Biochemist: The target is a DUF2764 domain-containing protein from the PVC group of bacteria: MSYYYLVASLPALVLGENPPVAPESFRFSCIGVLNESDLRDLDLILAGRADQGASEFAQSWFAADAQLRNAVARQRGTRLGVEARGYQKDHPGFSVSIEKAVTDAFAKGHPLERELTLDRTRWQLLDELTLKEPFGLPAVLAFAVKLQLATRWAQLKDEEGLKRVEDLVGKMEAQG

The starting design is a 67-residue minibinder: MKKLTEEEVLELILSSDDFPAEFMKKIVMKVQGENEEEARELMKEIYKIAGNKSDEEIEKILDEVFN

Computed backbone of the complex, before any changes:
């Protein structure tokens, strides 16, 4: 399925910068353009349920992201003395490059740089999934996930987001 | 009880949707020295700041994993 005009209308996204479109505005532009099955996949992916998606993109993204999340859980569990084994999600396939990317991220000395590196890895995986259909459903779905990532970072780095984080840190210090 | 830096708190917020809620509970319990009340509150604040869940969804998740 080709969505040439929709894809051509999508703005550029830069991880770490304010996205030029809100997630609900983007979804609204998809209504009436994506067929029913593809819109369902969009909503499933954004809800973290790509495993239930019908498209090859949804299944491939689920597998890659599940592997990445499993590796992150193992790394974080080791650092905190928490067993991750009972919390690993089954997924098809195995990518050595995903394992290496997570290991490299956790070799960084700054937790914030680690999280940014993990999201840059996700960004690269999403780009790879669009290569066969650069103006098709994969491009639309990859944009949706990238927009979600970029929006999350932008919300945290604005004045309100920083204040919320400062308040939480202060509350934890008072508890200790 | 472990104190977290601002960057470590950001790390948990950014990754809050990456893990099953049961695993997130184990993390916050460890951070709060196994104090269940403080762990529940920390997990609640992390989800609120992440902004991907309504207050009702958050309370449902917390009730499920802490009881």
């Amino acid at each position: 399925m080709s969505y040439y005009y929709l894809v051509a209308s999508l703005p550029a996204l830069v991880l770490g910068e304010n996205p030029p479109v809100a997630p609900e505005s983007f979804r609204f532009s998809c209504i009436g353009v994506l067929n029913e099955s593809d819109l369902r996949d969009l909503d499933l992916i954004l809800a973290g349920r790509a495993d239930q998606g019908a498209s090859e993109f949804a299944q491939s993204w689920f597998a890659a992201d599940a592997q990445l999340r499993n590796a992150v859980a193992r790394q974080r569990g080791t650092r905190l003395g928490v067993e991750a084994r009972g919390y690993q999600k089954d997924h098809p396939g195995f990518s050595v490059s995903i394992e290496k990317a997570v290991t490299d991220a956790f070799a960084k000395g700054h937790p914030l740089e680690r999280e940014l590196t993990l999201d840059r890895t996700r960004w690269q995986l999403l780009d790879e999934l669009t290569l066969k259909e650069p103006f098709g459903l994969p491009a639309v779905l990859a944009f949706a996930v990238k927009l979600q990532l970029a929006t999350r970072w932008a919300q945290l780095k604005d004045e309100e987001g920083l204040k919320r984080v400062e308040d939480l840190v202060g509350k934890m210090e008072a508890q200790g | 009880m472990k104190k977290l830096t601002e960057e470590e708190v950001l790390e948990l917020i950014l990754s809050s949707d990456d893990f099953p809620a049961e695993f997130m509970k184990k993390i916050v319990m460890k951070v709060q020295g196994e104090n269940e009340e403080e762990a529940r509150e920390l997990m609640k604040e992390i989800y609120k700041i992440a902004g991907n869940k309504s207050d009702e969804e958050i309370e449902k998740i917390l009730d499920e994993v802490f009881n």

How does it sit?

Structural biologist: Its first helix lies against the target's Arg76, Pro111, Leu112 and Arg114. The following loop and second helix cover the target's stretch from Val72 to Tyr87, while the first and third helices share the patch around target Val165 and Leu168. All structures and binding effects here are computed estimates, untested by experiment.

Biochemist: Binder Glu11 forms salt bridges with target Arg76 and Arg114, while Glu41 grazes target Lys171. Briefly: glutamate 11 to asparagine plus glutamate 41 to aspartate, and binding?

Structural biologist: Predicted to suffer, with no reliable pose, so the starting design stays the parent. Losing the charge that pairs with those arginines is a plausible cause, though the mutations come together.

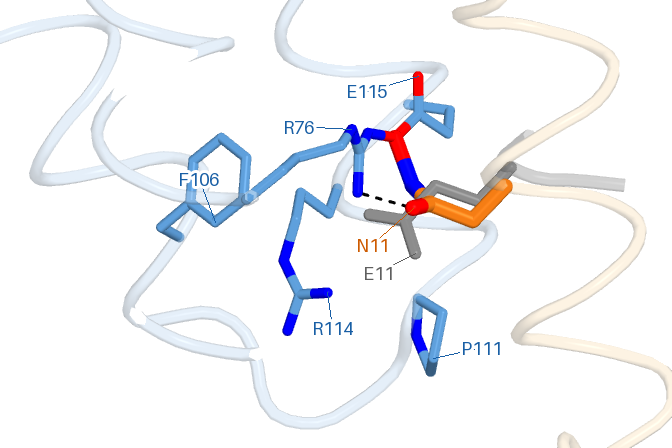
Glutamate 11 to asparagine near target Arg76 and Arg114, with the old side chain gray, the new one orange and target residues blue. The close-ups each come from a single predicted structure, whose polar contacts are dashed; the text follows the consensus of the predictions, so the two can differ.

Biochemist: Phe19 rests on target Val72, Ala73 and Arg76, and Ile49 on target Arg164, Val165 and Leu168. Imagine phenylalanine 19 to glutamate with isoleucine 49 to aspartate. How would affinity compare?

Structural biologist: Lower, by prediction, and the placement becomes uncertain. Both put charge against largely nonpolar surface, so either could be responsible.

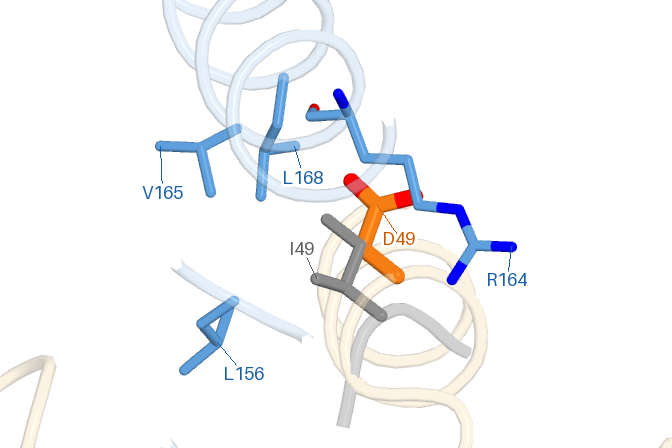
Isoleucine 49 to aspartate, laid onto the parent's pose, near target Arg164, Val165 and Leu168.

Biochemist: Asp18 pairs with target Arg69 and Arg122. Can you tell me whether aspartate 18 to glutamate, with glutamate 11 to histidine at its arginine site, improves or worsens binding?

Structural biologist: It worsens predicted binding, leaving no trustworthy pose. Histidine lacks the negative charge, and the longer acid at 18 may fit poorly; I can't separate them.

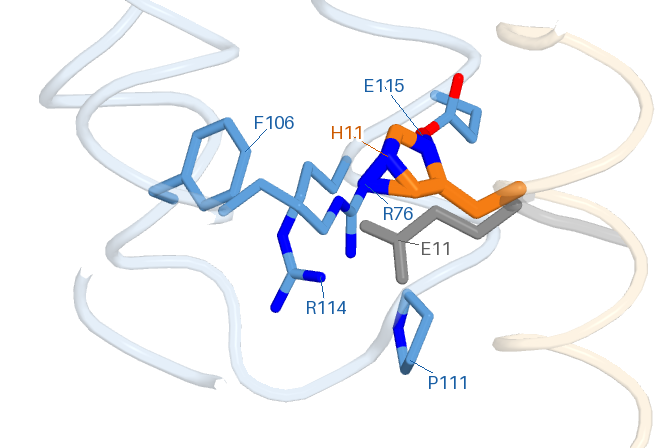
Glutamate 11 to histidine near target Arg76, Arg114 and Glu115.

Biochemist: Val9 touches target Val165, Leu168 and Val169, while Ser15 just brushes target Arg76 and Glu115. Would you expect valine 9 to isoleucine with serine 15 to glutamate to help?

Structural biologist: Yes, the predicted gain is large, and this becomes the parent. Ile9 also reaches target Met172. Glu15 lies against target Val72 and forms a salt bridge with Arg76, despite the like-charged Glu115 nearby. Either mutation could contribute.

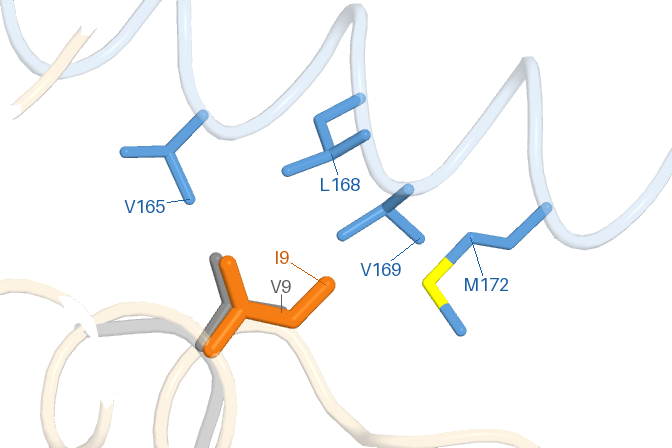
Valine 9 to isoleucine beside target Val165, Leu168, Val169 and Met172.

Biochemist: Leu10 nestles against target Leu112, Leu156 and Val165. Briefly: leucine 10 to glutamate?

Structural biologist: It greatly impairs predicted binding, and no dependable pose emerges. Burying a carboxylate among hydrophobic side chains probably costs hydration with nothing to compensate.

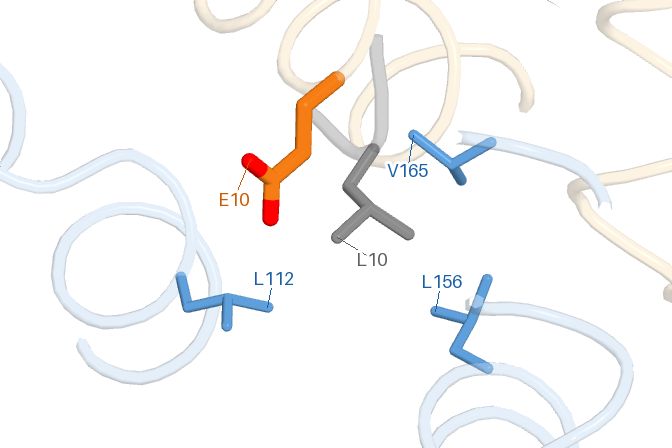
Leucine 10 to glutamate near target Leu112, Leu156 and Val165.

Biochemist: Leu14 contacts target Glu115, Arg152, Trp153 and Leu156, and Phe23 covers target Ala73, Val82, Ala84 and Tyr87. Imagine leucine 14 to phenylalanine with phenylalanine 23 to glutamate. How does affinity compare?

Structural biologist: It is computed to be lower. Phe14 shifts toward target Pro111 and Leu112, its backbone hydrogen bond moving from Arg152 to Arg76. Glu23 hydrogen-bonds to target Tyr87 but loses both alanines. The shift or the lost nonpolar cover could explain it.

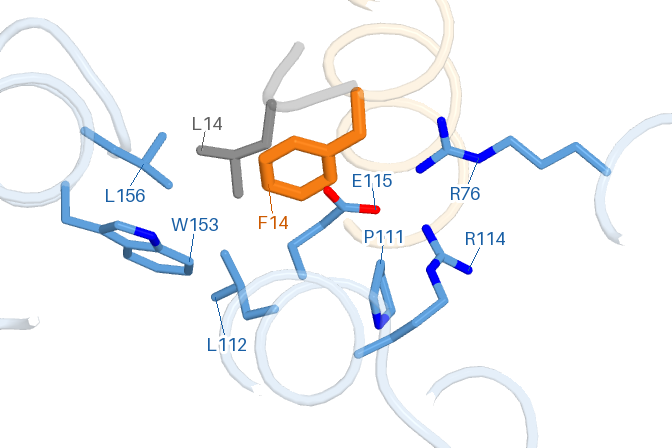
Leucine 14 to phenylalanine among target Pro111, Leu112, Glu115 and Leu156.

Biochemist: Met29, in the second helix, has no persistent target contact. Does methionine 29 to leucine improve or worsen binding?

Structural biologist: It improves predicted binding, giving a new parent. Leu29 also stays off the target. Elsewhere, Leu14 picks up target Pro111 and Leu112, while Leu10 loses Leu156 and Val165. Leucine may steady the binder's fold, but the contacts don't explain the gain.

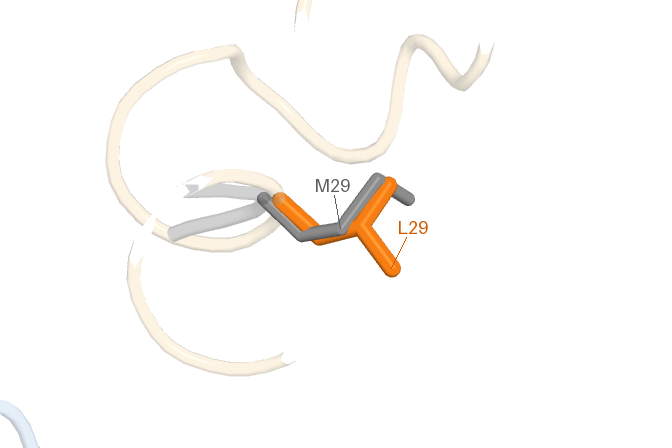
Methionine 29 to leucine, with no target residue close enough to draw.

Biochemist: Leu4 touches target Met172, and Ile49 still meets target Arg164, Val165 and Leu168. Would you expect leucine 4 to phenylalanine with isoleucine 49 to glutamine to help?

Structural biologist: No, it should hinder engagement severely, according to the prediction. Phe4 keeps Met172, but Gln49 retains only Arg164. The lost hydrophobic packing is suggestive, though the larger residue at 4 may share the blame.

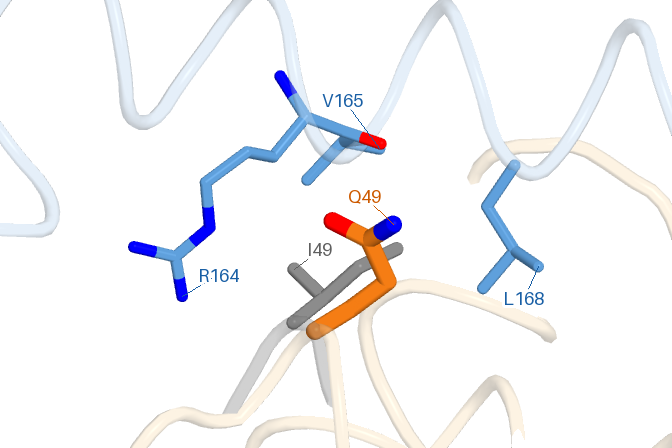
Isoleucine 49 to glutamine near target Arg164, Val165 and Leu168.

Biochemist: Lys26 lies on target Val82 and Tyr87. Briefly: lysine 26 to leucine?

Structural biologist: No real predicted effect, so the parent keeps lysine. Leucine touches the same residues, suggesting that the hydrocarbon part of lysine already does the job.

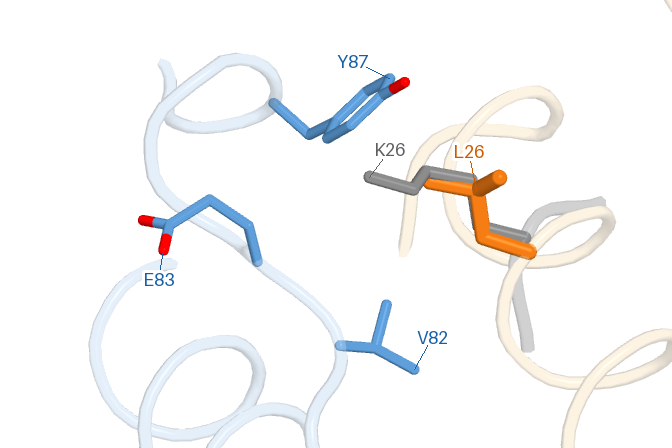
Lysine 26 to leucine beside target Val82 and Tyr87.

Biochemist: Ile9 now contacts target Leu168, Val169 and Met172. Imagine only isoleucine 9 to valine. How would affinity compare?

Structural biologist: Comparable in the model, and isoleucine stays. Valine meets target Val165, Val169 and Met172, so either branched residue seems adequate. That points to Glu15 as the main source of the earlier paired gain.

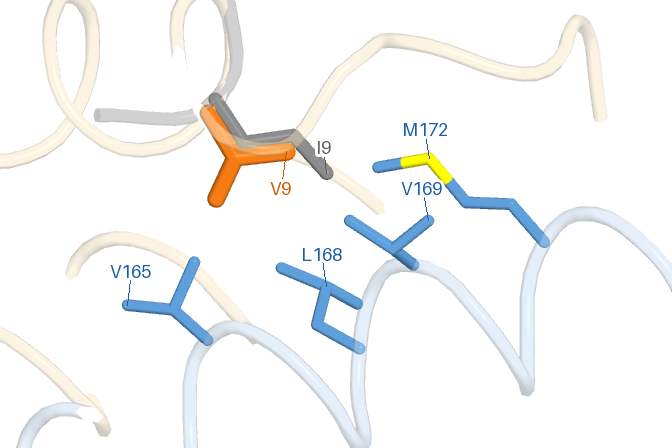
Isoleucine 9 to valine beside target Val165, Leu168, Val169 and Met172.

Biochemist: Glu15 makes its salt bridge with target Arg76. Can you tell me whether glutamate 15 to arginine improves or worsens binding?

Structural biologist: It sharply worsens predicted binding, with no convincing pose. The reversal probably turns attraction to Arg76 into repulsion.

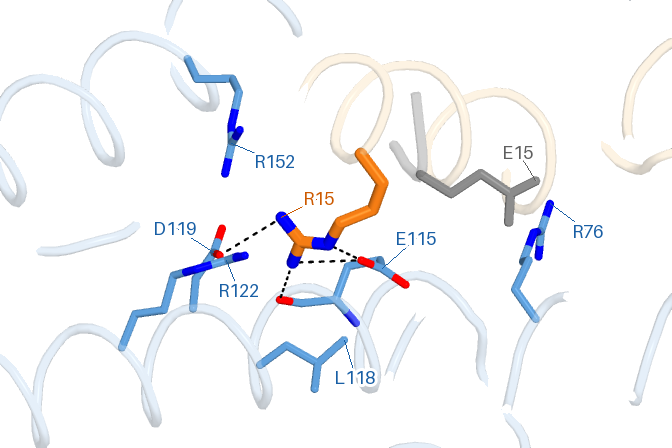
Glutamate 15 to arginine near target Arg76, Glu115 and Arg122.

Biochemist: Glu11 touches target Pro111 and pairs with Arg76 and Arg114. Would you expect glutamate 11 to arginine to help?

Structural biologist: No, predicted engagement is much poorer. Arg11 lies against target Arg76, Pro111 and Glu115, but the salt bridges give way to like charges close together. This mutation comes alone, supporting a preference for an acid here.

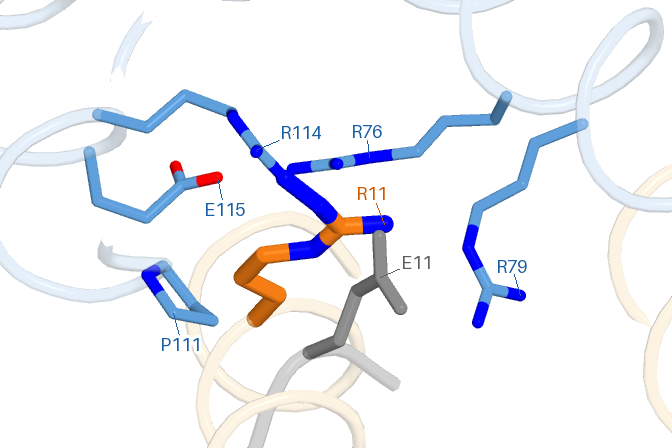
Glutamate 11 to arginine near target Arg76, Pro111, Arg114 and Glu115.

Biochemist: Leu12 only skims target Arg76, while Phe23 spans target Ala73, Val82, Ala84 and Tyr87. Briefly: leucine 12 to methionine plus phenylalanine 23 to alanine?

Structural biologist: Predicted binding drops steeply, and the pose is unresolved. Removing the ring probably uncovers that nonpolar patch, though methionine may contribute too.

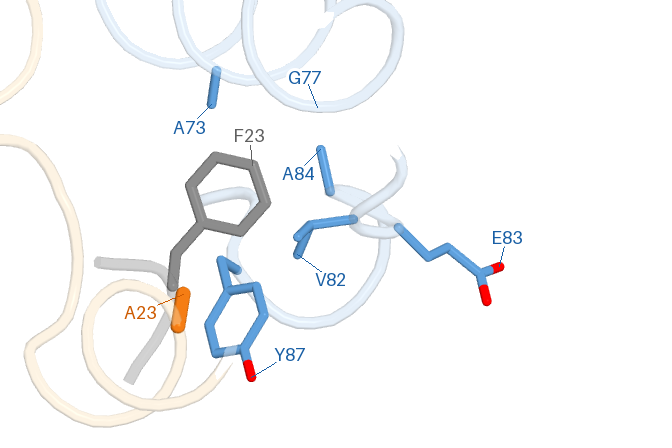
Phenylalanine 23 to alanine near target Ala73, Val82, Ala84 and Tyr87.

Biochemist: Imagine leucine 4 to tyrosine, against target Met172, with glutamate 15 to leucine, where the acid pairs with target Arg76. How would affinity compare?

Structural biologist: Far lower, as modeled. Both new residues touch the same partners, but leucine cannot form the salt bridge. That fits a need for charge at 15, although the aromatic at 4 again clouds the reading.

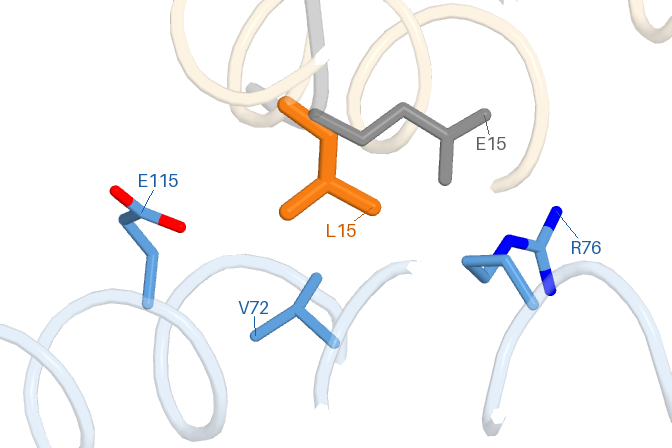
Glutamate 15 to leucine near target Val72, Arg76 and Glu115.

Biochemist: Take Leu12 alone, with its glancing contact on target Arg76. Does leucine 12 to isoleucine improve or worsen binding?

Structural biologist: It worsens the prediction greatly. Ile12 makes no lasting target contact, and binder Asp17 loses a salt bridge with target Arg152. Branching near the backbone may disturb the helix or core, but the contacts hardly account for so large a drop.

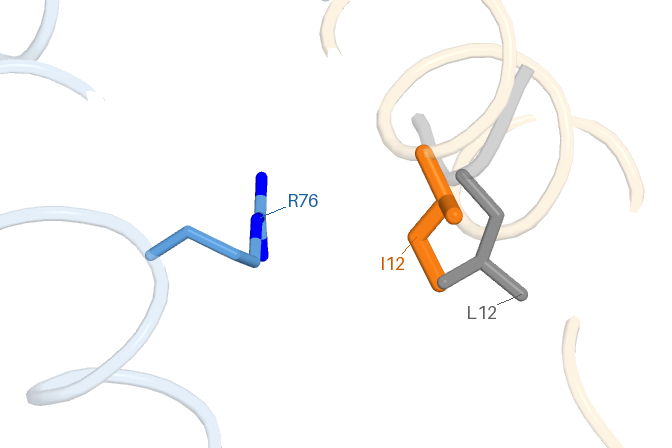
Leucine 12 to isoleucine near target Arg76.

Biochemist: Ile27 leans on target Leu80. Would you expect isoleucine 27 to glycine to help?

Structural biologist: No, it is predicted to hinder engagement badly, and the binder has no clear placement. Glycine removes the hydrophobic side chain and probably loosens the second helix.

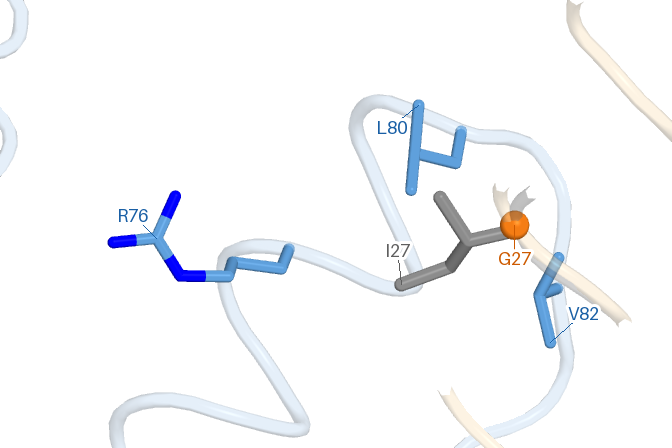
Isoleucine 27 to glycine near target Arg76, Leu80 and Val82.

Biochemist: Glu11 bridges target Arg76 and Arg114, and Glu41 is just within reach of target Lys171. Briefly: glutamate 11 to lysine plus glutamate 41 to tyrosine?

Structural biologist: A large predicted loss. Lys11 keeps target Pro111 but puts positive charge beside both arginines, while Tyr41 merely brushes target Leu168, Lys171 and Gln175. Given the arginine variant at 11, charge reversal is the likelier cause.

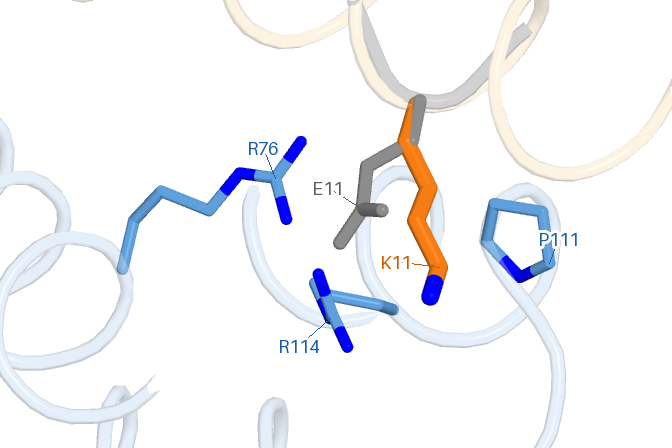
Glutamate 11 to lysine near target Arg76, Pro111 and Arg114.

Biochemist: Asp18 touches target Arg69 and pairs with Arg122, near Glu115. Imagine only aspartate 18 to proline. How would affinity compare?

Structural biologist: Much lower by prediction, without a credible pose. Proline removes the charge and may distort the end of the first helix.

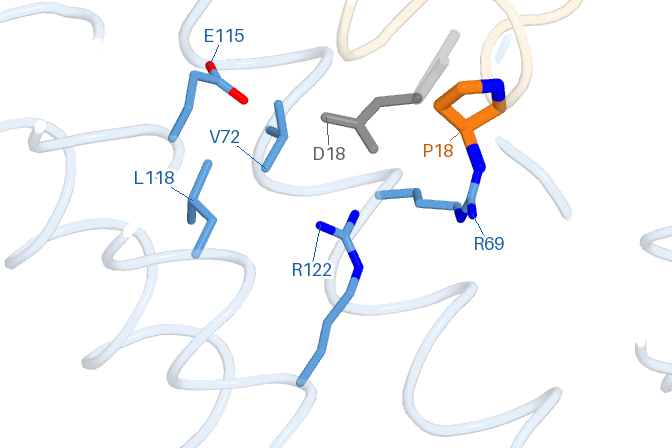
Aspartate 18 to proline near target Arg69, Glu115 and Arg122.

Biochemist: Which design comes out best overall?

Structural biologist: The one carrying valine 9 to isoleucine, serine 15 to glutamate and methionine 29 to leucine. Its modeled interface is confident, and its predicted binding is far better than the start's: MKKLTEEEILELILESDDFPAEFMKKIVLKVQGENEEEARELMKEIYKIAGNKSDEEIEKILDEVFN

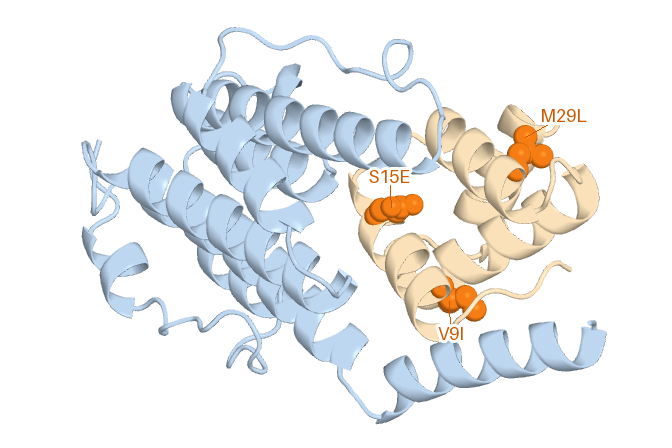
The final complex, with the target pale blue, the binder pale orange and side chains that differ from the start as orange spheres.

Biochemist: So what does this target want from a binder?

Structural biologist: The predictions favor acids facing its arginines: binder Glu11 against Arg76 and Arg114, Glu15 against Arg76, and Asp18 against Arg122.

They also favor hydrophobic side chains around those acids: binder Leu10 on target Leu112, Ile27 on Leu80, and isoleucine or valine at 9 by Val169 and Met172. Binder Leu14, Phe19, Phe23 and Ile49 look worth keeping, though they change only in paired variants. Leucine is preferred at 12 and 29 despite little or no target contact, while 26 accepts lysine or leucine.

The predictions argue against positive charge at 11 or 15, an acid at 10, isoleucine at 12, proline at 18 and glycine at 27.